# An antibody Fv against a DUF1858 domain

The surface covered by this antibody Fv consists of short helices and their connecting loops on a DUF1858 domain-containing protein from Bacillota. Every structure and binding effect described here comes from computation, not measurement.

Target sequence: MKKITENTKIIEVLKMDPNTAEIFFEFGMHCIGCPHASGESLGQASRAHGVDTDLLIEKLNEYFSH

Starting Fv: VH: QVQLQESGPGLVKPSETLSLTCTVSGGSMNSNIYRWGWIRQPPGKGLEWIGSIHSRGRTYYNPSLKSRVTISVDTSKNQFSLKMNSMTAADTAVYYCAREAVVIDISVGITVYAYVDYWGQGTLVTVSS VL: QSALTQPPSVSGAPGQRVAISCTGSSAKIRASAKFHWYQQLPRTAPKLLIYGSNNRASGVPDRFSGSQSGTSASLVITGLQPEDEADYFCQSDDGDGIILVFGTGTKVTVL

The predicted pose of the binder on its target:
């Protein structure tokens, strides 16, 4: 399993498992449908939304570890 | 071709717990793009989504039912199940198990949506005293 | 208060065109939402007709078509046939593809 980092793009996470969309929603990241979202890294998107990047990455890696 | 079959009792007493199992054949439950869901239809009425489960065990519930619903999965048996507590006459319905397909659409930004591509035959559950 | 409202019934003679609307509440349905359609023949389980607003499922005749405008969708049946007499449901989701929301349903009667 490839480890998710702040450099991972949102679209890459969604392609691994599109059900991860709810995790982004839980962090208040409702802009995954915005025109620019396909190129954003987790770090870029979390900083733009004021989201704790490390916690987001932790939750995503935890999701894929099970 | 994937097939879904509900099993469980057709009669439940008021206040008791409904327990249904769906057996999946003709395919594996291990794909990341599917969820395994339950949908009900009271006689002569519309469809109500109850909830769904991913093969890793993450559950998603209709907020109006969440307090009394539990969905579980056993991928080694190709089965998933529904438990619904505190049944009343209003819960009398045909219960369907379903496969939900999850899709990414990138035509305008990123959109994630889901639809049901396979339905079980349905099983009538009557709640009667 | 349903998030997706459909007319209770529509009817047409054989060979005619019928259209079924699915009107989304803008408070509950995002503009980016996609719409799906199911046919339910009497005493049977629903069957997928249209997904992603305008794609026909495998084996569905091309007289069935779907479209979307904003938070509303439409199913059109051309060349109406007696076997099209059924209940039709639209479906969308609550924003991120997680919570499925079904329309109120439409009974199509072939005269």
């Amino acid at each position: 399993m490839k480890k998710i980092t702040e450099n991972t793009k949102i679209i890459e996470v969604l392609k691994m498992d599109p059900n991860t969309a709810e995790i982004f929603f839980e962090f208040g990241m409702h802009c995954i449908g915005c025109p620019h979202a396909s190129g954003e890294s987790l770090g870029q998107a979390s900083r733009a939304h004021g989201v704790d990047t490390d916690l987001l990455i932790e939750k995503l890696n935890e999701y894929f570890s099970h | 071709q994937v097939q879904l079959q509900e099993s469980g009792p057709g009669l439940v007493k008021p206040s008791e717990t409904l327990s249904l199992t769906c057996t999946v054949s003709g395919g594996s439950m291990n794909s990341n793009i599917y969820r395994w869901g339950w949908i009900r239809q009271p006689p002569g009425k519309g469809l109500e989504w109850i909830g769904s489960i991913h093969s890793r065990g993450r559950t998603y519930y209709n907020p109006s039912l969440k307090s009394r619903v539990t969905i579980s999965v056993d991928t080694s048996k190709n089965q998933f199940s529904l438990k619904m507590n505190s049944m009343t006459a209003a819960d009398t319905a045909v219960y369907y198990c379903a496969r939900e397909a999850v899709v990414i659409d990138i035509s305008v930004g990123i959109t994630v949506y889901a639809y049901v591509d396979y339905w079980g035959q349905g099983t009538l559950v009557t709640v009667s005293s | 208060q349903s998030a997706l409202t459909q007319p209770p019934s529509v009817s047409g003679a054989p060979g005619q065109r019928v259209a079924i609307s699915c009107t989304g509440s803008s408070a509950k349905i995002r503009a980016s939402a996609k719409f799906h359609w199911y046919q339910q023949l009497p005493r049977t389980a629903p069957k997928l007709l249209i997904y992603g607003s305008n794609n026909r499922a495998s084996g569905v005749p091309d007289r069935f078509s779907g479209s979307q405008s904003g938070t509303s969708a439409s199913l059109v049946i051309t060349g109406l046939q007696p076997e099209d007499e059924a209940d039709y449901f639209c479906q969308s989701d609550d924003g991120d593809g997680i919570i499925l929301v079904f329309g109120t349903g439409t009974k199509v009667t072939v005269l």

Binder residues are marked HC (heavy chain) or LC (light chain), and unmarked residues are the target's. Numbering runs sequentially along each chain rather than by an antibody scheme. Each candidate is built on, and compared with, the best design so far.

## The CDR-H1 and CDR-H2 edge

The first candidate has methionine in place of HC Arg35, which hydrogen-bonds to Asn19 and rests against it. This variant shows reduced predicted binding, and no reliable pose emerges. Methionine keeps much of the length but cannot donate a hydrogen bond, which may explain the loss.

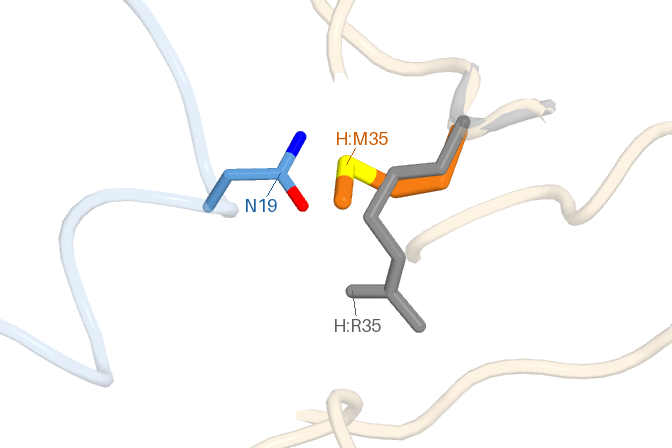
Methionine in place of HC Arg35 near Asn19, overlaid on the earlier pose, with the old side chain gray, the new one orange and target residues blue. These views use one predicted model apiece and draw its polar contacts as dashes; the discussion ignores those that don't recur across predictions.

Next comes valine in place of HC Tyr60, which lies against Glu22. Carrying it, the binder is predicted to bind about as well as before, and the swap is not kept. Valine still reaches Glu22, while HC His54 gains hydrogen bonds to Asn19 and Tyr63, so the aromatic ring seems dispensable.

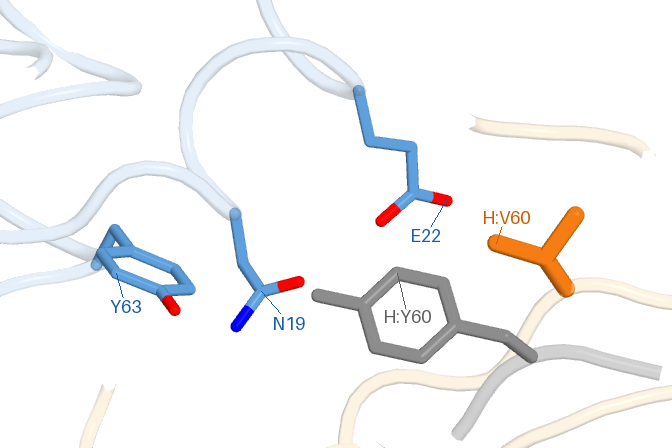
Valine in place of HC Tyr60, with Asn19, Glu22 and Tyr63.

One candidate pairs glutamate in place of HC Arg58, a salt-bridge partner of Glu26, with asparagine in place of LC Arg30, which grazes Phe25 and His30. It is probably a far weaker binder, and its placement is uncertain. Setting one carboxylate opposite another is a plausible cause, though the two swaps cannot be separated.

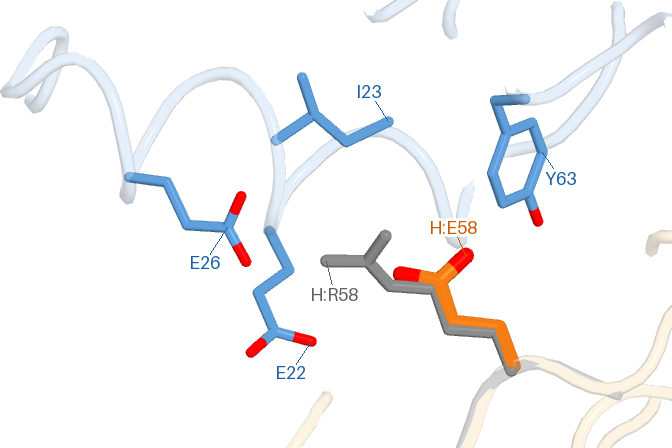
Glutamate in place of HC Arg58, overlaid on the earlier pose, with Glu22, Ile23, Glu26 and Tyr63.

## CDR-H3 and the face around Leu14

HC Ile110 nestles among Ile11, Leu14, Ala37 and Ser38, and its backbone hydrogen-bonds to that of Ile32 and Gly33. Threonine in place of it is combined with tyrosine in place of HC Val108, which only brushes Gly33. With both, the binder likely ranks below the starting design, and it lacks a dependable pose. Threonine may fill the largely nonpolar site poorly, although the tyrosine could also be responsible.

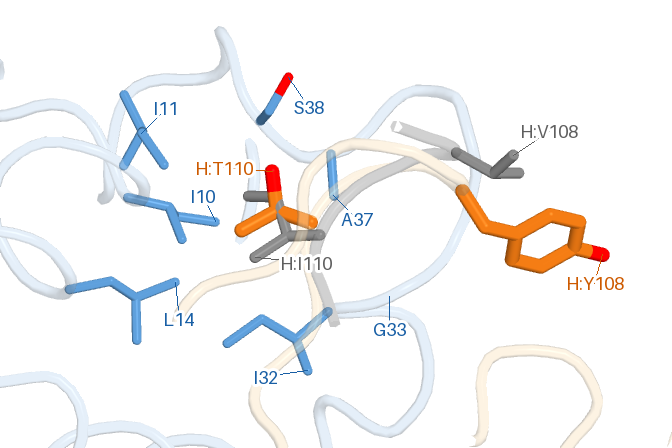
Threonine in place of HC Ile110 and tyrosine in place of HC Val108, with Ile11, Leu14, Ile32, Gly33, Ala37 and Ser38.

Nearby, HC Val112 touches Leu14 and Ala21. Aspartate in place of it presumably makes the binder far inferior, with no trustworthy model of the complex. Burying a charge against these nonpolar side chains would cost hydration and return little.

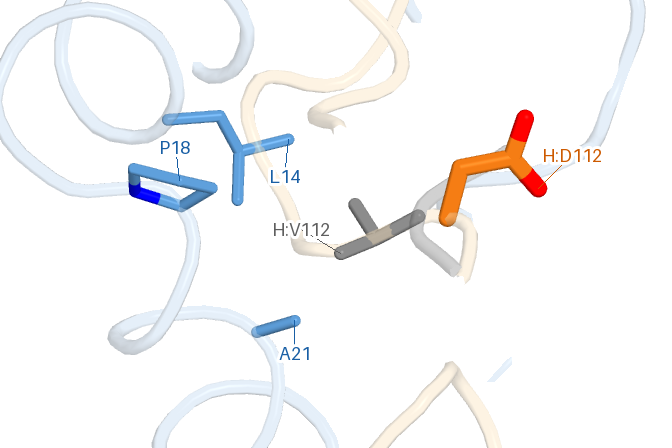
Aspartate in place of HC Val112, overlaid on the earlier pose, with Leu14, Pro18 and Ala21.

Tyrosine in place of HC Ile110 changes only the residue seated among Ile11, Leu14, Ala37 and Ser38. After this swap, the binder is expected to lose affinity, and its pose is unresolved. The ring may be too bulky for a site where the backbone must also lie close to the target.

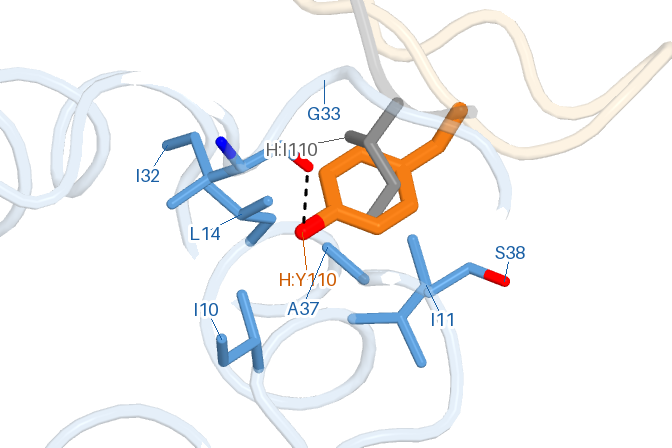
Tyrosine in place of HC Ile110, with Ile11, Leu14, Ile32, Gly33, Ala37 and Ser38.

Arginine in place of HC Ile104 alters a side chain lying across Leu14, Lys15 and Pro18. The variant shows sharply reduced predicted binding and cannot be placed with confidence. A long cation probably suits neither the nonpolar surface nor the neighboring lysine.

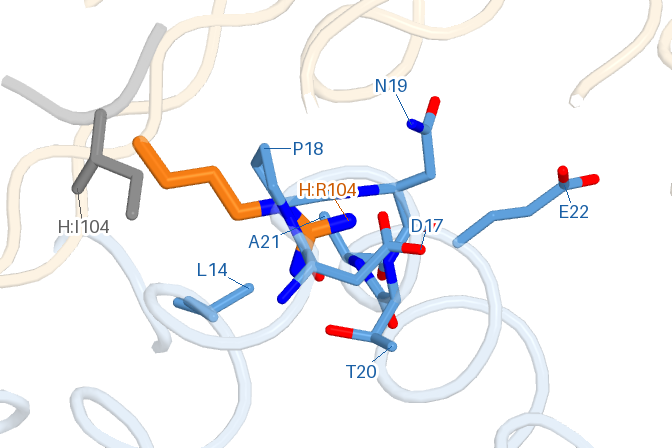
Arginine in place of HC Ile104, overlaid on the earlier pose, with Leu14, Pro18 and their neighbors.

## From Asp17 to Phe25

In CDR-L3, lysine in place of LC Ile98 changes a residue resting on Glu22. Carrying it, the binder is predicted to bind worse, with no settled pose. The opposite charges might seem well matched, but isoleucine's packing may be worth more than an exposed ion pair.

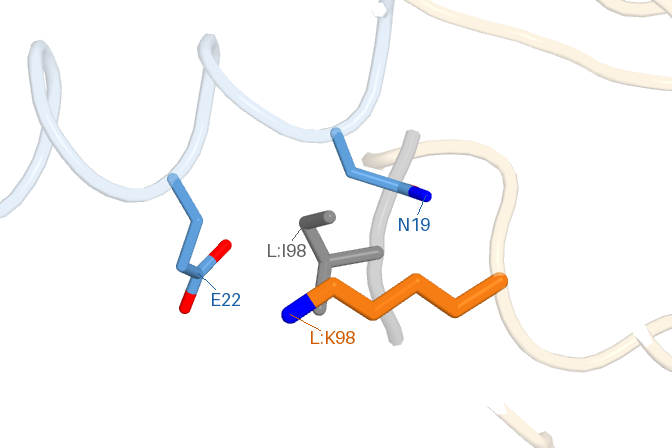
Lysine in place of LC Ile98, with Asn19 and Glu22.

Isoleucine in place of HC Val102, which sits on Pro18, comes with glycine in place of LC Arg30, at the fringe of Phe25 and His30. This is probably a weaker binder, and no clear pose is found. Crowding at Pro18 or a looser CDR-L1 could each account for it.

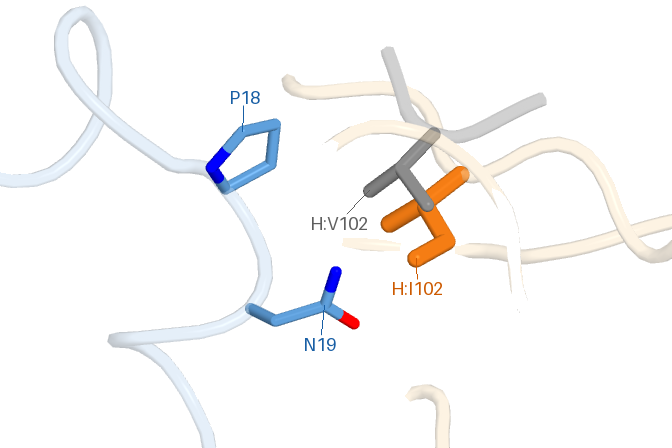
Isoleucine in place of HC Val102, with Pro18 and Asn19.

HC Arg56 forms a salt bridge with Asp17 and leans on His66. With tyrosine in place of it, the binder likely ranks below the best design so far, and its position is doubtful. The neutral ring presumably cannot make up for the lost charge pairing.

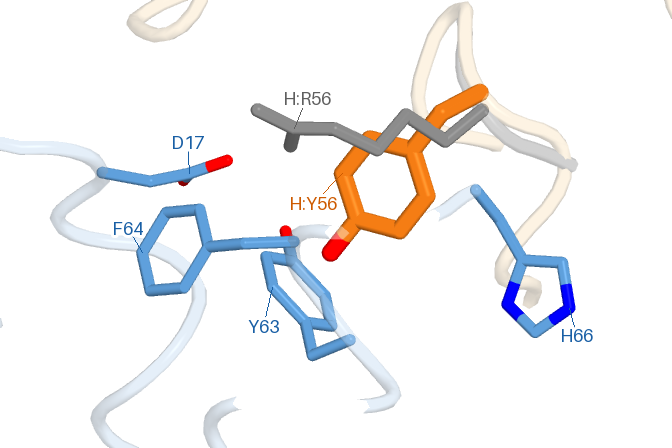
Tyrosine in place of HC Arg56, overlaid on the earlier pose, with Asp17, Tyr63, Phe64 and His66.

LC Asp96 makes only glancing contact with Ala21 and Phe25. Valine in place of it presumably makes the binder superior, and this candidate becomes the best design so far. Valine packs against Ala21, Glu22 and Phe25, probably benefiting both from nonpolar contact and from the removal of an acid near Glu22. Elsewhere, HC Val112 gains contact with Pro18, while HC Asn32 and HC Ile33 loosen their hold.

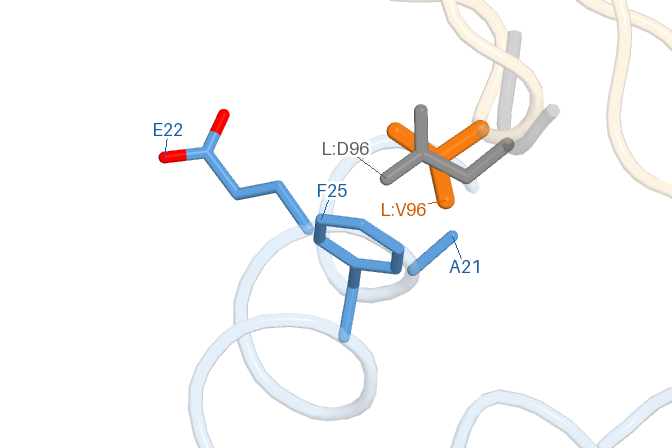
Valine in place of LC Asp96, with Ala21, Glu22 and Phe25.

## The heavy-chain loops, from Lys15 to Tyr63

On the LC Val96 background, HC Arg58 rests on Tyr63. Leucine in place of it is joined by phenylalanine in place of HC Ile110, still lodged between Ile11, Leu14, Ala37 and Ser38. After these swaps, a large loss of affinity is expected, and no credible pose remains. The result fits poor tolerance of rings at HC position 110, though leucine may contribute.

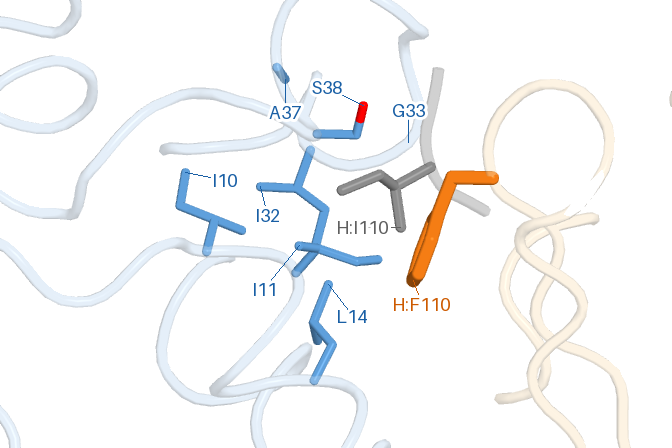
Phenylalanine in place of HC Ile110, with Ile11, Leu14, Ile32, Gly33, Ala37 and Ser38.

Arginine in place of HC His54 lengthens a residue that scarcely reaches Asp17 and Asn19. This variant shows reduced predicted binding. The arginine hydrogen-bonds to the Lys15 backbone, but the pose shifts: HC Arg56 loses its salt bridge to Asp17, and HC Ile110 loses Ala37 and its backbone bond to Ile32. These losses apparently outweigh the new bond and some added CDR-H3 packing.

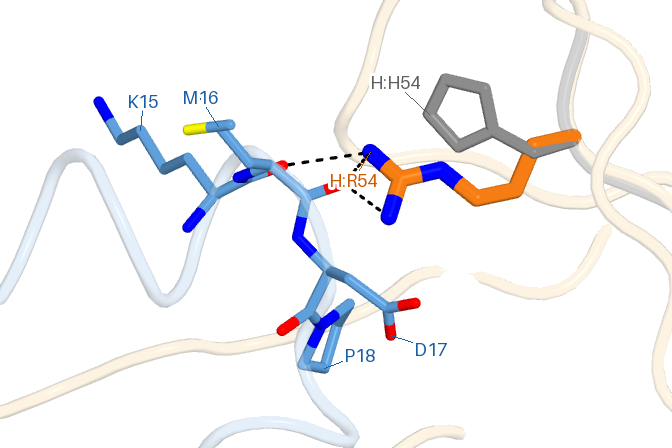
Arginine in place of HC His54, with the earlier binder overlaid on the new pose and Lys15, Met16, Asp17 and Pro18 shown.

HC Ile33 now only skims Pro18. Carrying tyrosine in place of it, the binder is predicted to bind better, and the swap is kept alongside LC Val96. Tyrosine packs on Pro18 and hydrogen-bonds to the Lys15 backbone, suggesting that its reach and hydroxyl suit this edge. HC Asn32 also recovers its contacts with Asp17 and Asn19, and HC His54 bonds to Asp17.

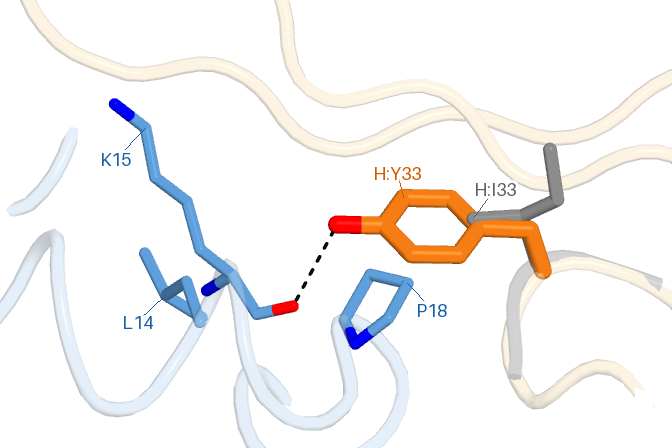
Tyrosine in place of HC Ile33, with Leu14, Lys15 and Pro18.

Another candidate has tryptophan in place of HC Arg58, which lies on Tyr63, and leucine in place of HC Ile104, which covers Leu14, Lys15 and Pro18. It is probably a stronger binder, and both swaps are carried forward. Tryptophan packs against Tyr63 and His66 and hydrogen-bonds to the Tyr63 backbone, while leucine retains Leu14 and Lys15 but gives up Pro18. The broad indole offers an appealing explanation, but neither swap is tested alone.

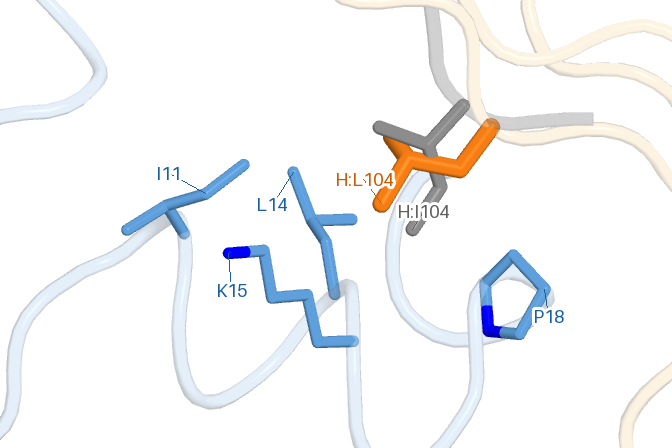
Leucine in place of HC Ile104, with Ile11, Leu14, Lys15 and Pro18.

Asparagine is then tried in place of both HC Trp58, with its contacts to Tyr63 and His66, and HC Val102, on Pro18. With these, the binder likely ranks below the best design so far. HC Asn102 keeps Pro18 and adds a hydrogen bond to Asn19, but HC Asn58 only packs on Tyr63, and both it and HC Arg56 lack the earlier bonds to that residue's backbone. A weaker grip there may be the cause, though either swap could contribute.

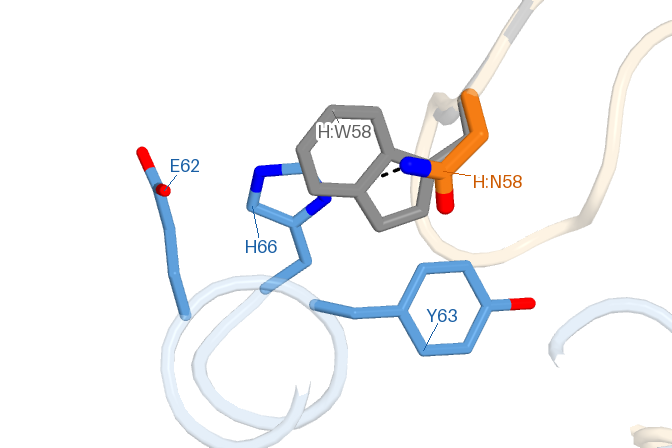
Asparagine in place of HC Trp58, with Glu62, Tyr63 and His66.

Leucine in place of HC Val112, now against Pro18 and Ala21, accompanies lysine in place of LC Arg30, still marginal to Phe25 and His30. Together they presumably make the binder far inferior. Leucine touches Leu14 and Pro18 but not Ala21, and lysine finds no lasting contact. HC Trp58 also loses its hydrogen bond, and LC Val96 trades Glu22 for Ile32. The larger leucine may unsettle the fit, but these changes do not fully explain so large a drop.

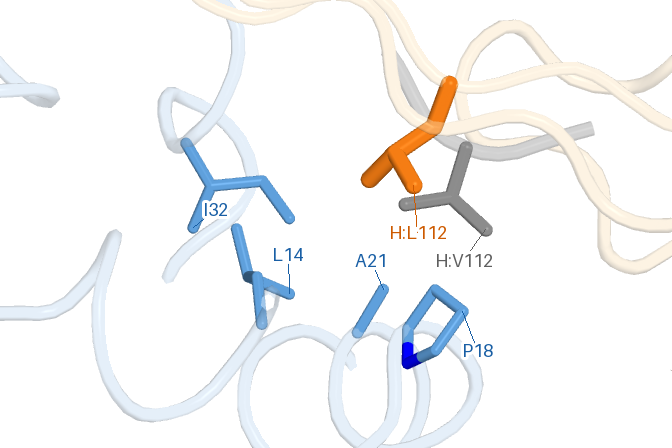
Leucine in place of HC Val112, with Leu14, Pro18, Ala21 and Ile32.

Isoleucine in place of HC Gly109 adds a side chain where the loop passes lightly over Gly33 and Pro35. After this swap, affinity is expected to stay about level, and it is not adopted. Isoleucine packs on both residues, but HC Ile110 loses Leu14, so gain and loss may cancel.

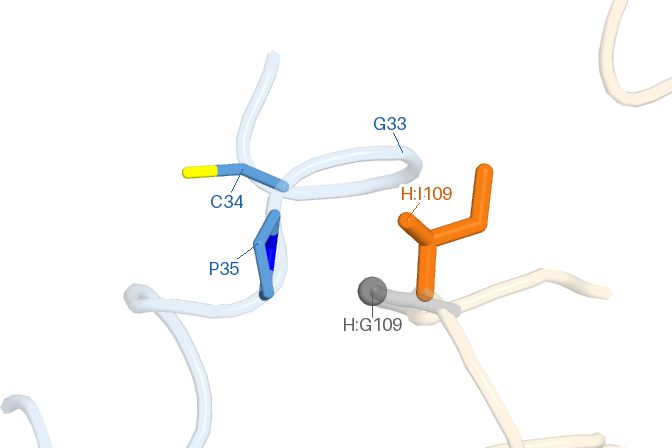
Isoleucine in place of HC Gly109, with Gly33, Cys34 and Pro35.

## The interface as a whole

The best design overall carries HC Tyr33, HC Trp58, HC Leu104 and LC Val96. It has a confidently modelled interface and is predicted to bind far better than the starting Fv.

Final Fv: VH: QVQLQESGPGLVKPSETLSLTCTVSGGSMNSNYYRWGWIRQPPGKGLEWIGSIHSRGWTYYNPSLKSRVTISVDTSKNQFSLKMNSMTAADTAVYYCAREAVVLDISVGITVYAYVDYWGQGTLVTVSS VL: QSALTQPPSVSGAPGQRVAISCTGSSAKIRASAKFHWYQQLPRTAPKLLIYGSNNRASGVPDRFSGSQSGTSASLVITGLQPEDEADYFCQSDDGVGIILVFGTGTKVTVL

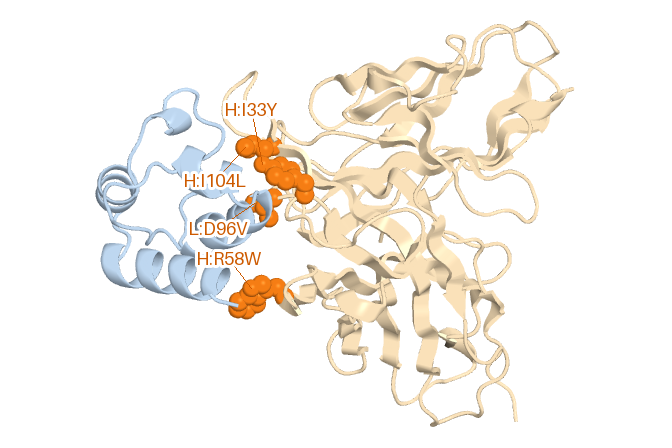
The final complex, with the target pale blue, the binder pale orange and side chains that differ from the start as orange spheres.

The predictions favor an aliphatic center: isoleucine at HC 110, with its backbone paired to Ile32 and Gly33, leucine or isoleucine at HC 104, and valine at HC 102 and 112 over Pro18 and Ala21. LC Val96 and LC Ile98 extend this packing toward Glu22 and Phe25. At the edges, the models favor arginine at HC 35 for Asn19 and at HC 56 for Asp17, together with aromatic side chains that also hydrogen-bond to the target's backbone: HC Tyr33 at Lys15 and, with less direct evidence, HC Trp58 at Tyr63. HC positions 60 and 109 appear more tolerant. The predictions argue against aspartate at HC 112 or LC 96, arginine at HC 54 or 104, lysine at LC 98 and aromatic rings at HC 110. Paired swaps also suggest avoiding an acid at HC 58 and extra bulk at HC 102 or 112.